User: A tryptophan on a helix of the target, a TIR domain-containing protein from Bacteroidales, lies against two tyrosines of a helical minibinder. What does the surface around it favor?

Target: MEYFSEAHFRAITNRMSLYEQRTYSDNYQGLPMNEQFDIFLSYNISDSDVVKGIFYALSNMGFKVYLDCIVDANMKRNETDKNTAKRIQQRLKNSKSLIYAQSPDAGKSNWMPWELGVVDGHTGKCMIMPVTKDAKPVSPRREYLLLYPYIMPYGIREEMRVFTEQYSIYGEDINSYIRK

Starting binder: ERERLERRARRLSAQTEATYDRMVADHEATGRSGPAIRAKYAGELARLYDAYLRVQERLEELDRQ

The two are predicted to dock like this:
């Protein structure tokens, strides 16, 4: 079973003009802290074109996606706003699900597991999406990630499907999984 | 006060990591599914996060002084 590649998501971003990318981000400007999202997109991927490609792919499916560098971009400019934990917690609590886009190739991860705990305690819909350079599977450095369902490509069109113990061979359509 | 809060935040983070280690061990020992293990520990994780948030909120208040 293969993972998504970085190239897959980078290609999605590269097919979009800067105008189209700006149009996407404009739809998320000025949102209040109580705004509801379908997906909180957490990541440890350093390539912003890969992360944005994930955001675009999910948004094109009709999901409202939180991504910090799109939704709260202007808040990173305020040096006096040092404690982002409250802001992140509010966005997490207002999200129906969390996807952790995880690069096993990035070496040691500083990703904090308590983001998973918040969503598990609130919705229980946390998913891991491994993204590797060559689409090859790699064992996670954090064993507890194996306790979560994984998002992997299915078929020639590389559709996103959620693989659980119950749906281990074919996966479950991500729209069906998140919305149920 | 700041130093105490920072030590408590680090302790809460360590406790959260230890809870996830126990979840893996429980899964390996019992064979229970990932969802069942996560449900069993969800309350503990939520309590740890709530405590962590309160520490972070207090640290934010100190930074505004």
């Amino acid at each position: 079973m293969e993972y998504f590649s970085e190239a897959h998501f980078r290609a999605i971003t590269n097919r979009m003009s800067l105008y189209e990318q700006r149009t996407y981000s404009d739809n998320y400007q000025g949102l209040p802290m109580n705004e509801q999202f379908d997906i909180f997109l957490s990541y440890n991927i350093s390539d912003s074109d890969v992360v944005k490609g994930i955001f675009y792919a999910l948004s094109n499916m009709g999901f409202k996606v939180y991504l910090d560098c799109i939704v709260d971009a202007n808040m990173k400019r305020n040096e006096t706003d040092k404690n982002t934990a409250k802001r992140i917690q509010q966005r997490l609590k207002n999200s129906k699900s969390l996807i952790y886009a995880q690069s096993p190739d990035a070496g040691k991860s500083n990703w904090m597991p308590w983001e998973l705990g918040v969503v598990d305690g609130h919705t229980g819909k946390c998913m891991i999406m491994p993204v590797t350079k060559d689409a090859k599977p790699v064992s996670p450095r954090r064993e507890y990630l194996l306790l979560y369902p994984y998002i992997m490509p299915y078929g020639i069109r590389e559709e996103m499907r959620v693989f659980t113990e119950q749906y281990s061979i074919y996966g479950e359509d991500i729209n069906s999984y998140i919305r149920k | 006060e700041r130093e105490r809060l920072e030590r408590r935040a680090r302790r809460l983070s360590a406790q959260t990591e230890a809870t996830y280690d126990r979840m893996v061990a429980d899964h390996e020992a019992t064979g229970r599914s990932g969802p069942a293990i996560r449900a069993k520990y969800a309350g503990e994780l939520a309590r740890l996060y709530d405590a962590y948030l309160r520490v972070q909120e207090r640290l934010e208040e100190l930074d505004r002084q």

Advisor: That is target Trp114, and comparing mutations in the binder can map its surroundings. The structures are computed rather than measured, so every effect on binding is a prediction too.

User: Consider T16F/G34I. Binder Thr16, in the first helix, grazes target Pro113, and Gly34, in the second, grazes target Leu147 and Glu165. Does this raise, lower or preserve binding?

Advisor: It lowers predicted binding, so the start remains the running best. No reliable bound arrangement emerges, leaving the cause unclear.

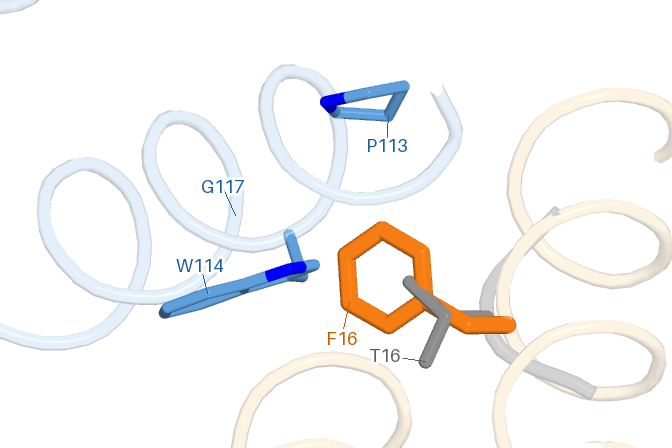
T16F beside target Pro113, Trp114 and Gly117, with the old side chain gray, the new one orange and target residues blue. These views use one predicted model apiece and draw its polar contacts as dashes; the discussion ignores those that don't recur across predictions.

User: In the binder's second helix, Arg38 forms a salt bridge with target Asp120, hydrogen-bonds to target Leu147's backbone and lies against target Tyr148. Binder Leu45 covers target Gly117. How does R38K/L45F affect the bound state?

Advisor: It is predicted to be destabilised, and the pair is dropped. This candidate's placement is too uncertain to blame either mutation.

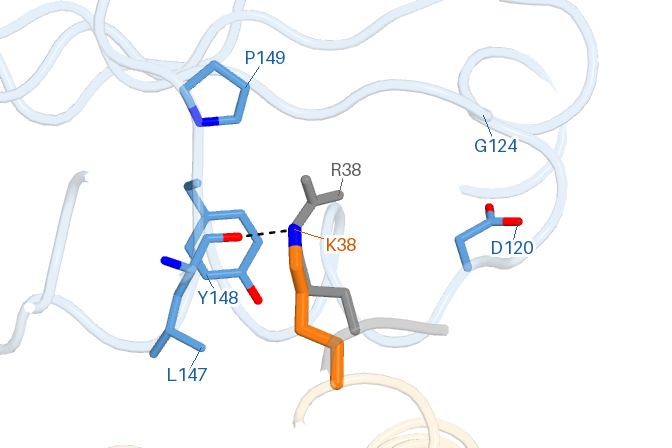
R38K with target Asp120, Leu147 and Tyr148.

User: Glu28, in the binder's first helix, sits near the similarly charged target Glu143. Is E28K tolerated without loss of affinity?

Advisor: Yes, and predicted affinity even improves, making this the running best. Lys28 forms a salt bridge with that glutamate, probably turning repulsion into attraction.

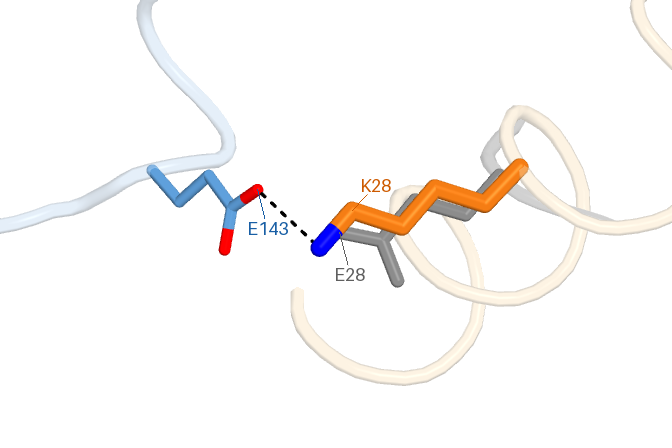
E28K beside target Glu143.

User: Ser13, on the same helix, only brushes target Met112. Does binding survive S13E intact?

Advisor: Yes, predicted binding is about the same. The glutamate rests against target Trp111, apparently to little benefit, so serine stays.

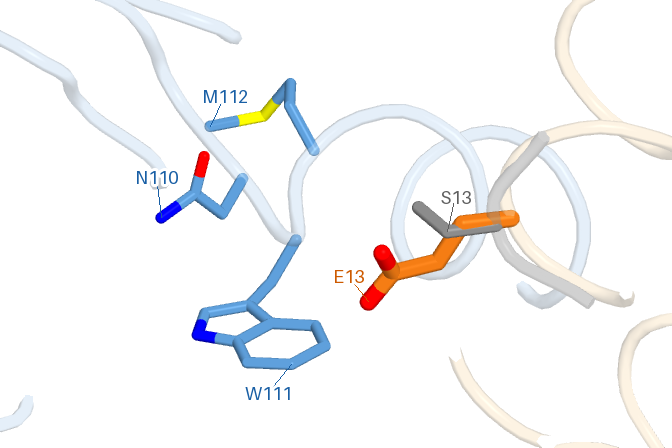
S13E with target Asn110, Trp111 and Met112.

User: Back to binder Arg38 and its contacts with target Asp120, Leu147 and Tyr148. Does R38Q do anything to binding at all?

Advisor: Yes, it weakens predicted binding, so arginine stays. Glutamine keeps the backbone hydrogen bond and the packing but cannot form the salt bridge, suggesting that the charge pair matters. Binder Glu60 also loses touch with target Thr84.

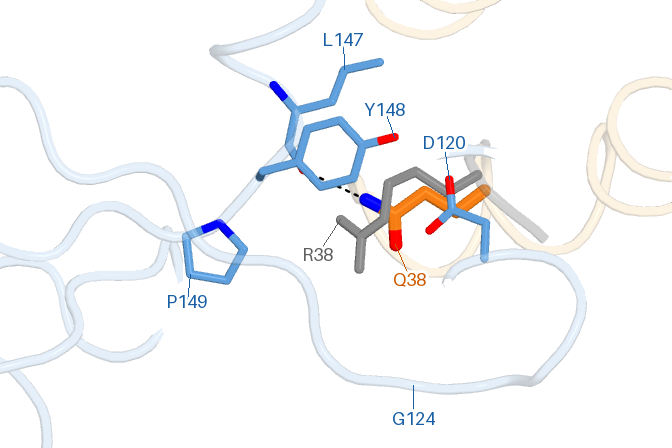
R38Q with target Asp120, Leu147 and Tyr148.

User: Binder Thr16 has only its glancing contact with target Pro113. Does T16Y undermine what the running best does well?

Advisor: Yes, it is predicted to, and is set aside. The tyrosine meets target Met112 and Trp114 and hydrogen-bonds to the target backbone at Trp114 and Gly117, but binder Tyr20 loses its packing against target Pro113. The bulky ring may disturb the neighbouring fit.

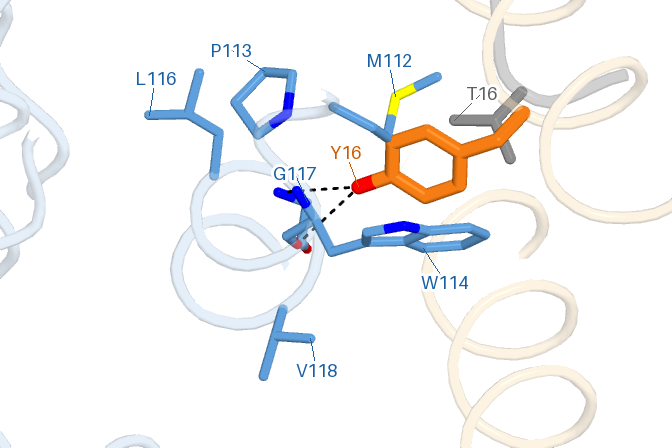
T16Y among target Met112, Pro113, Trp114 and Gly117.

User: Consider G34K, where the binder's glycine skims target Leu147 and Glu165. Does binding rise, fall or hold?

Advisor: It rises in the prediction, and G34K joins E28K in the running best. Lysine lies along target Leu146 and Leu147 and hydrogen-bonds to the former's backbone, while binder Glu17 and Tyr20 gain contacts with target Tyr144 and Tyr148, respectively. Its long carbon chain and charged tip plausibly suit leucines beside an accessible backbone carbonyl.

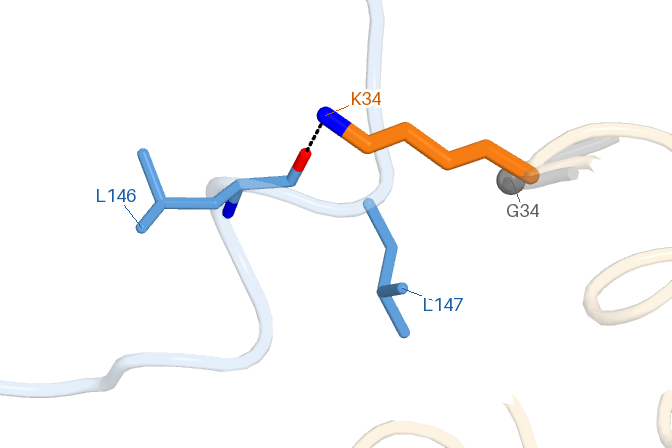
G34K beside target Leu146 and Leu147.

User: Further along the binder's second helix, Leu53 rests on target Ala85 and Gln89, while Arg64 has no lasting contact. How would you characterise the impact of L53K/R64P?

Advisor: The modelled bound state is destabilised, so neither is kept. Binder Lys53 only grazes target Ala85 and Ile88, and binder Glu17, Tyr20 and Lys34 lose contacts. Poorer hydrophobic packing or a helix strained by proline could be responsible.

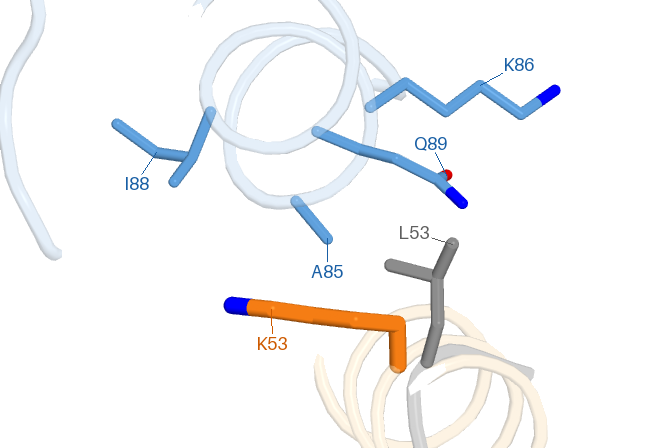
L53K with target Ala85, Ile88 and Gln89.

User: Glu57, on that helix, leans on target Asn83 and Lys86. Is E57S tolerated?

Advisor: Yes, with predicted affinity essentially unchanged, though it is not carried forward. Serine hydrogen-bonds to target Asn83, and contacts gained and lost elsewhere may cancel out.

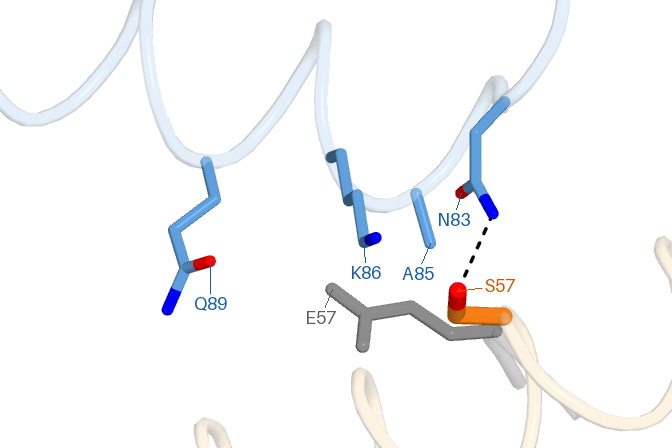
E57S with target Asn83 and Lys86.

User: Tyr20, in the binder's first helix, nestles against target Pro113, Tyr144 and Tyr148, hydrogen-bonding to the last. Does binding survive Y20N?

Advisor: Yes, it is predicted to remain intact, and the running best keeps tyrosine. Asparagine retains only the contact with target Tyr144. The contacts do not explain why losing the ring costs so little.

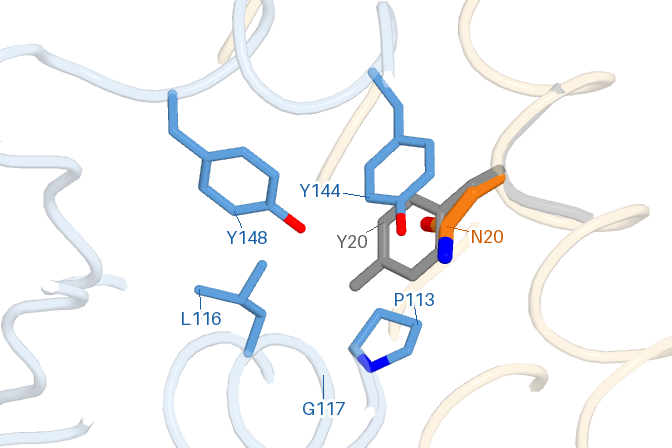
Y20N among target Pro113, Tyr144 and Tyr148.

User: Binder Lys28 pairs with target Glu143, and Tyr52, in the binder's second helix, lies against target Trp114. Does K28H/Y52I change binding at all?

Advisor: Yes, computed binding weakens, and both are discarded. Histidine offers a hydrogen bond in place of the salt bridge, isoleucine scarcely reaches the tryptophan, and binder Glu17 lets go of target Tyr144. Either mutation could account for the decline.

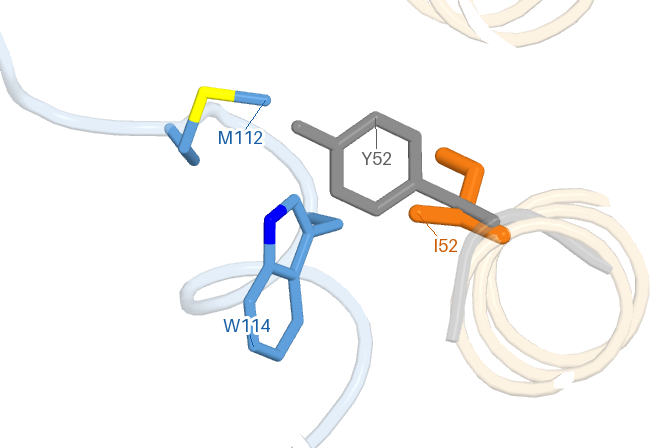
Y52I beside target Met112 and Trp114.

User: Ala46, in the binder's second helix, has no consistent partner, while binder Glu57 touches target Asn83 and Lys86. Does A46I/E57I undermine the running best?

Advisor: No, it is predicted to build on it, and both are kept. Binder Ile46 reaches target Gly121 and His122. Binder Ile57 keeps the glutamate's partners and hydrogen-bonds through its backbone to target Asn83. Added nonpolar packing probably helps, though neither mutation can be credited alone.

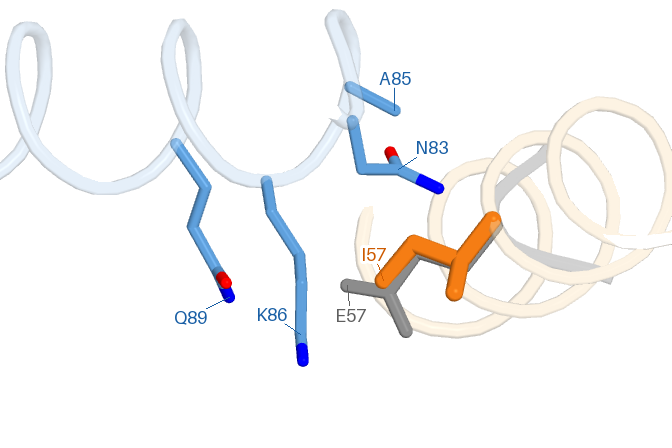
E57I with target Asn83, Ala85 and Lys86.

User: Consider Y52F/L53I, with binder Tyr52 against target Trp114 and binder Leu53 against target Ala85 and Gln89. Does it raise, lower or preserve binding?

Advisor: It raises predicted binding, and this candidate becomes the running best. Both positions keep their partners and add target Trp111, which binder Gln56 now touches too. Covering this second tryptophan may outweigh losses elsewhere, including binder Tyr20's hold on target Tyr148.

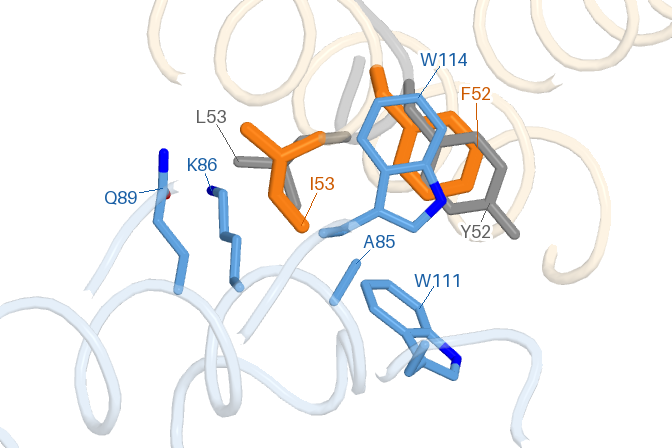
Y52F/L53I with target Ala85, Gln89, Trp111 and Trp114.

User: Glu17, in the binder's first helix, forms a salt bridge with target Arg142. What does E17N do to the bound state?

Advisor: Its predicted stability is about the same, so glutamate stays. Asparagine hardly reaches the arginine, suggesting that this bridge contributes little.

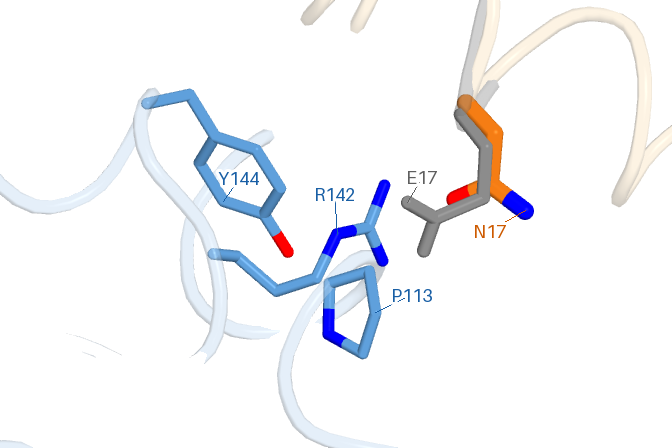
E17N with target Pro113, Arg142 and Tyr144.

User: Arg64, near the binder's end, now brushes target Lys82 and Asn83. Is R64E tolerated without loss of affinity?

Advisor: Yes, with expected affinity much the same, and arginine is retained. Glutamate merely skims target Lys82, probably too loosely for the opposite charges to matter.

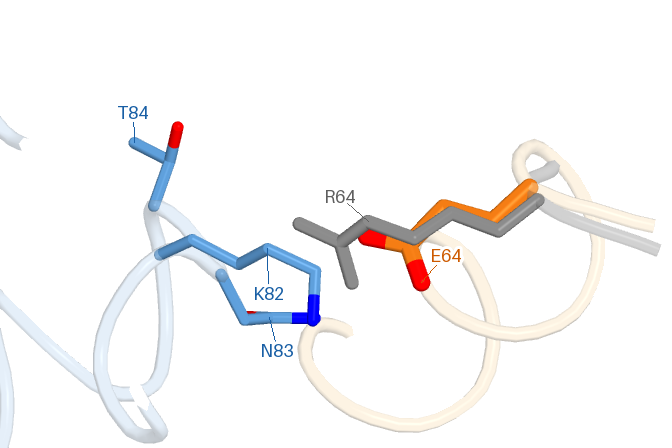
R64E near target Lys82, Asn83 and Thr84.

User: Which candidate ranks highest overall?

Advisor: The one carrying E28K/G34K/A46I/Y52F/L53I/E57I, which is predicted to bind far better than the start.

Its sequence: ERERLERRARRLSAQTEATYDRMVADHKATGRSKPAIRAKYAGELIRLYDAFIRVQIRLEELDRQ

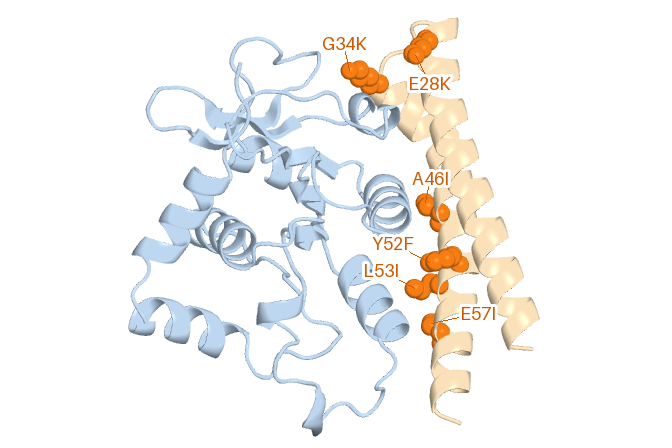
The final complex, with the target pale blue, the binder pale orange and side chains that differ from the start as orange spheres.

User: So what does this target want from a binder?

Advisor: The predictions favor long, positively charged side chains on one side of the site: binder Lys28 facing target Glu143, binder Arg38 facing target Asp120, and binder Lys34 along target Leu146 and Leu147.

Further along the second helix, they favor nonpolar packing, with the evidence coming from paired mutations. Binder Ile46 covers target Gly121 and His122, binder Ile57 meets target Ala85 and Lys86, and binder Phe52 and Ile53 together cover target Trp111 and Trp114.

Binder positions 13, 17, 20 and 64 look more forgiving, at least for the mutations tried. The predictions argue against a bulky ring at 16, a negative charge at 28 and losing the salt bridge at 38. Less certainly, they also disfavor losing the ring at 52, lysine at 53 and proline at 64.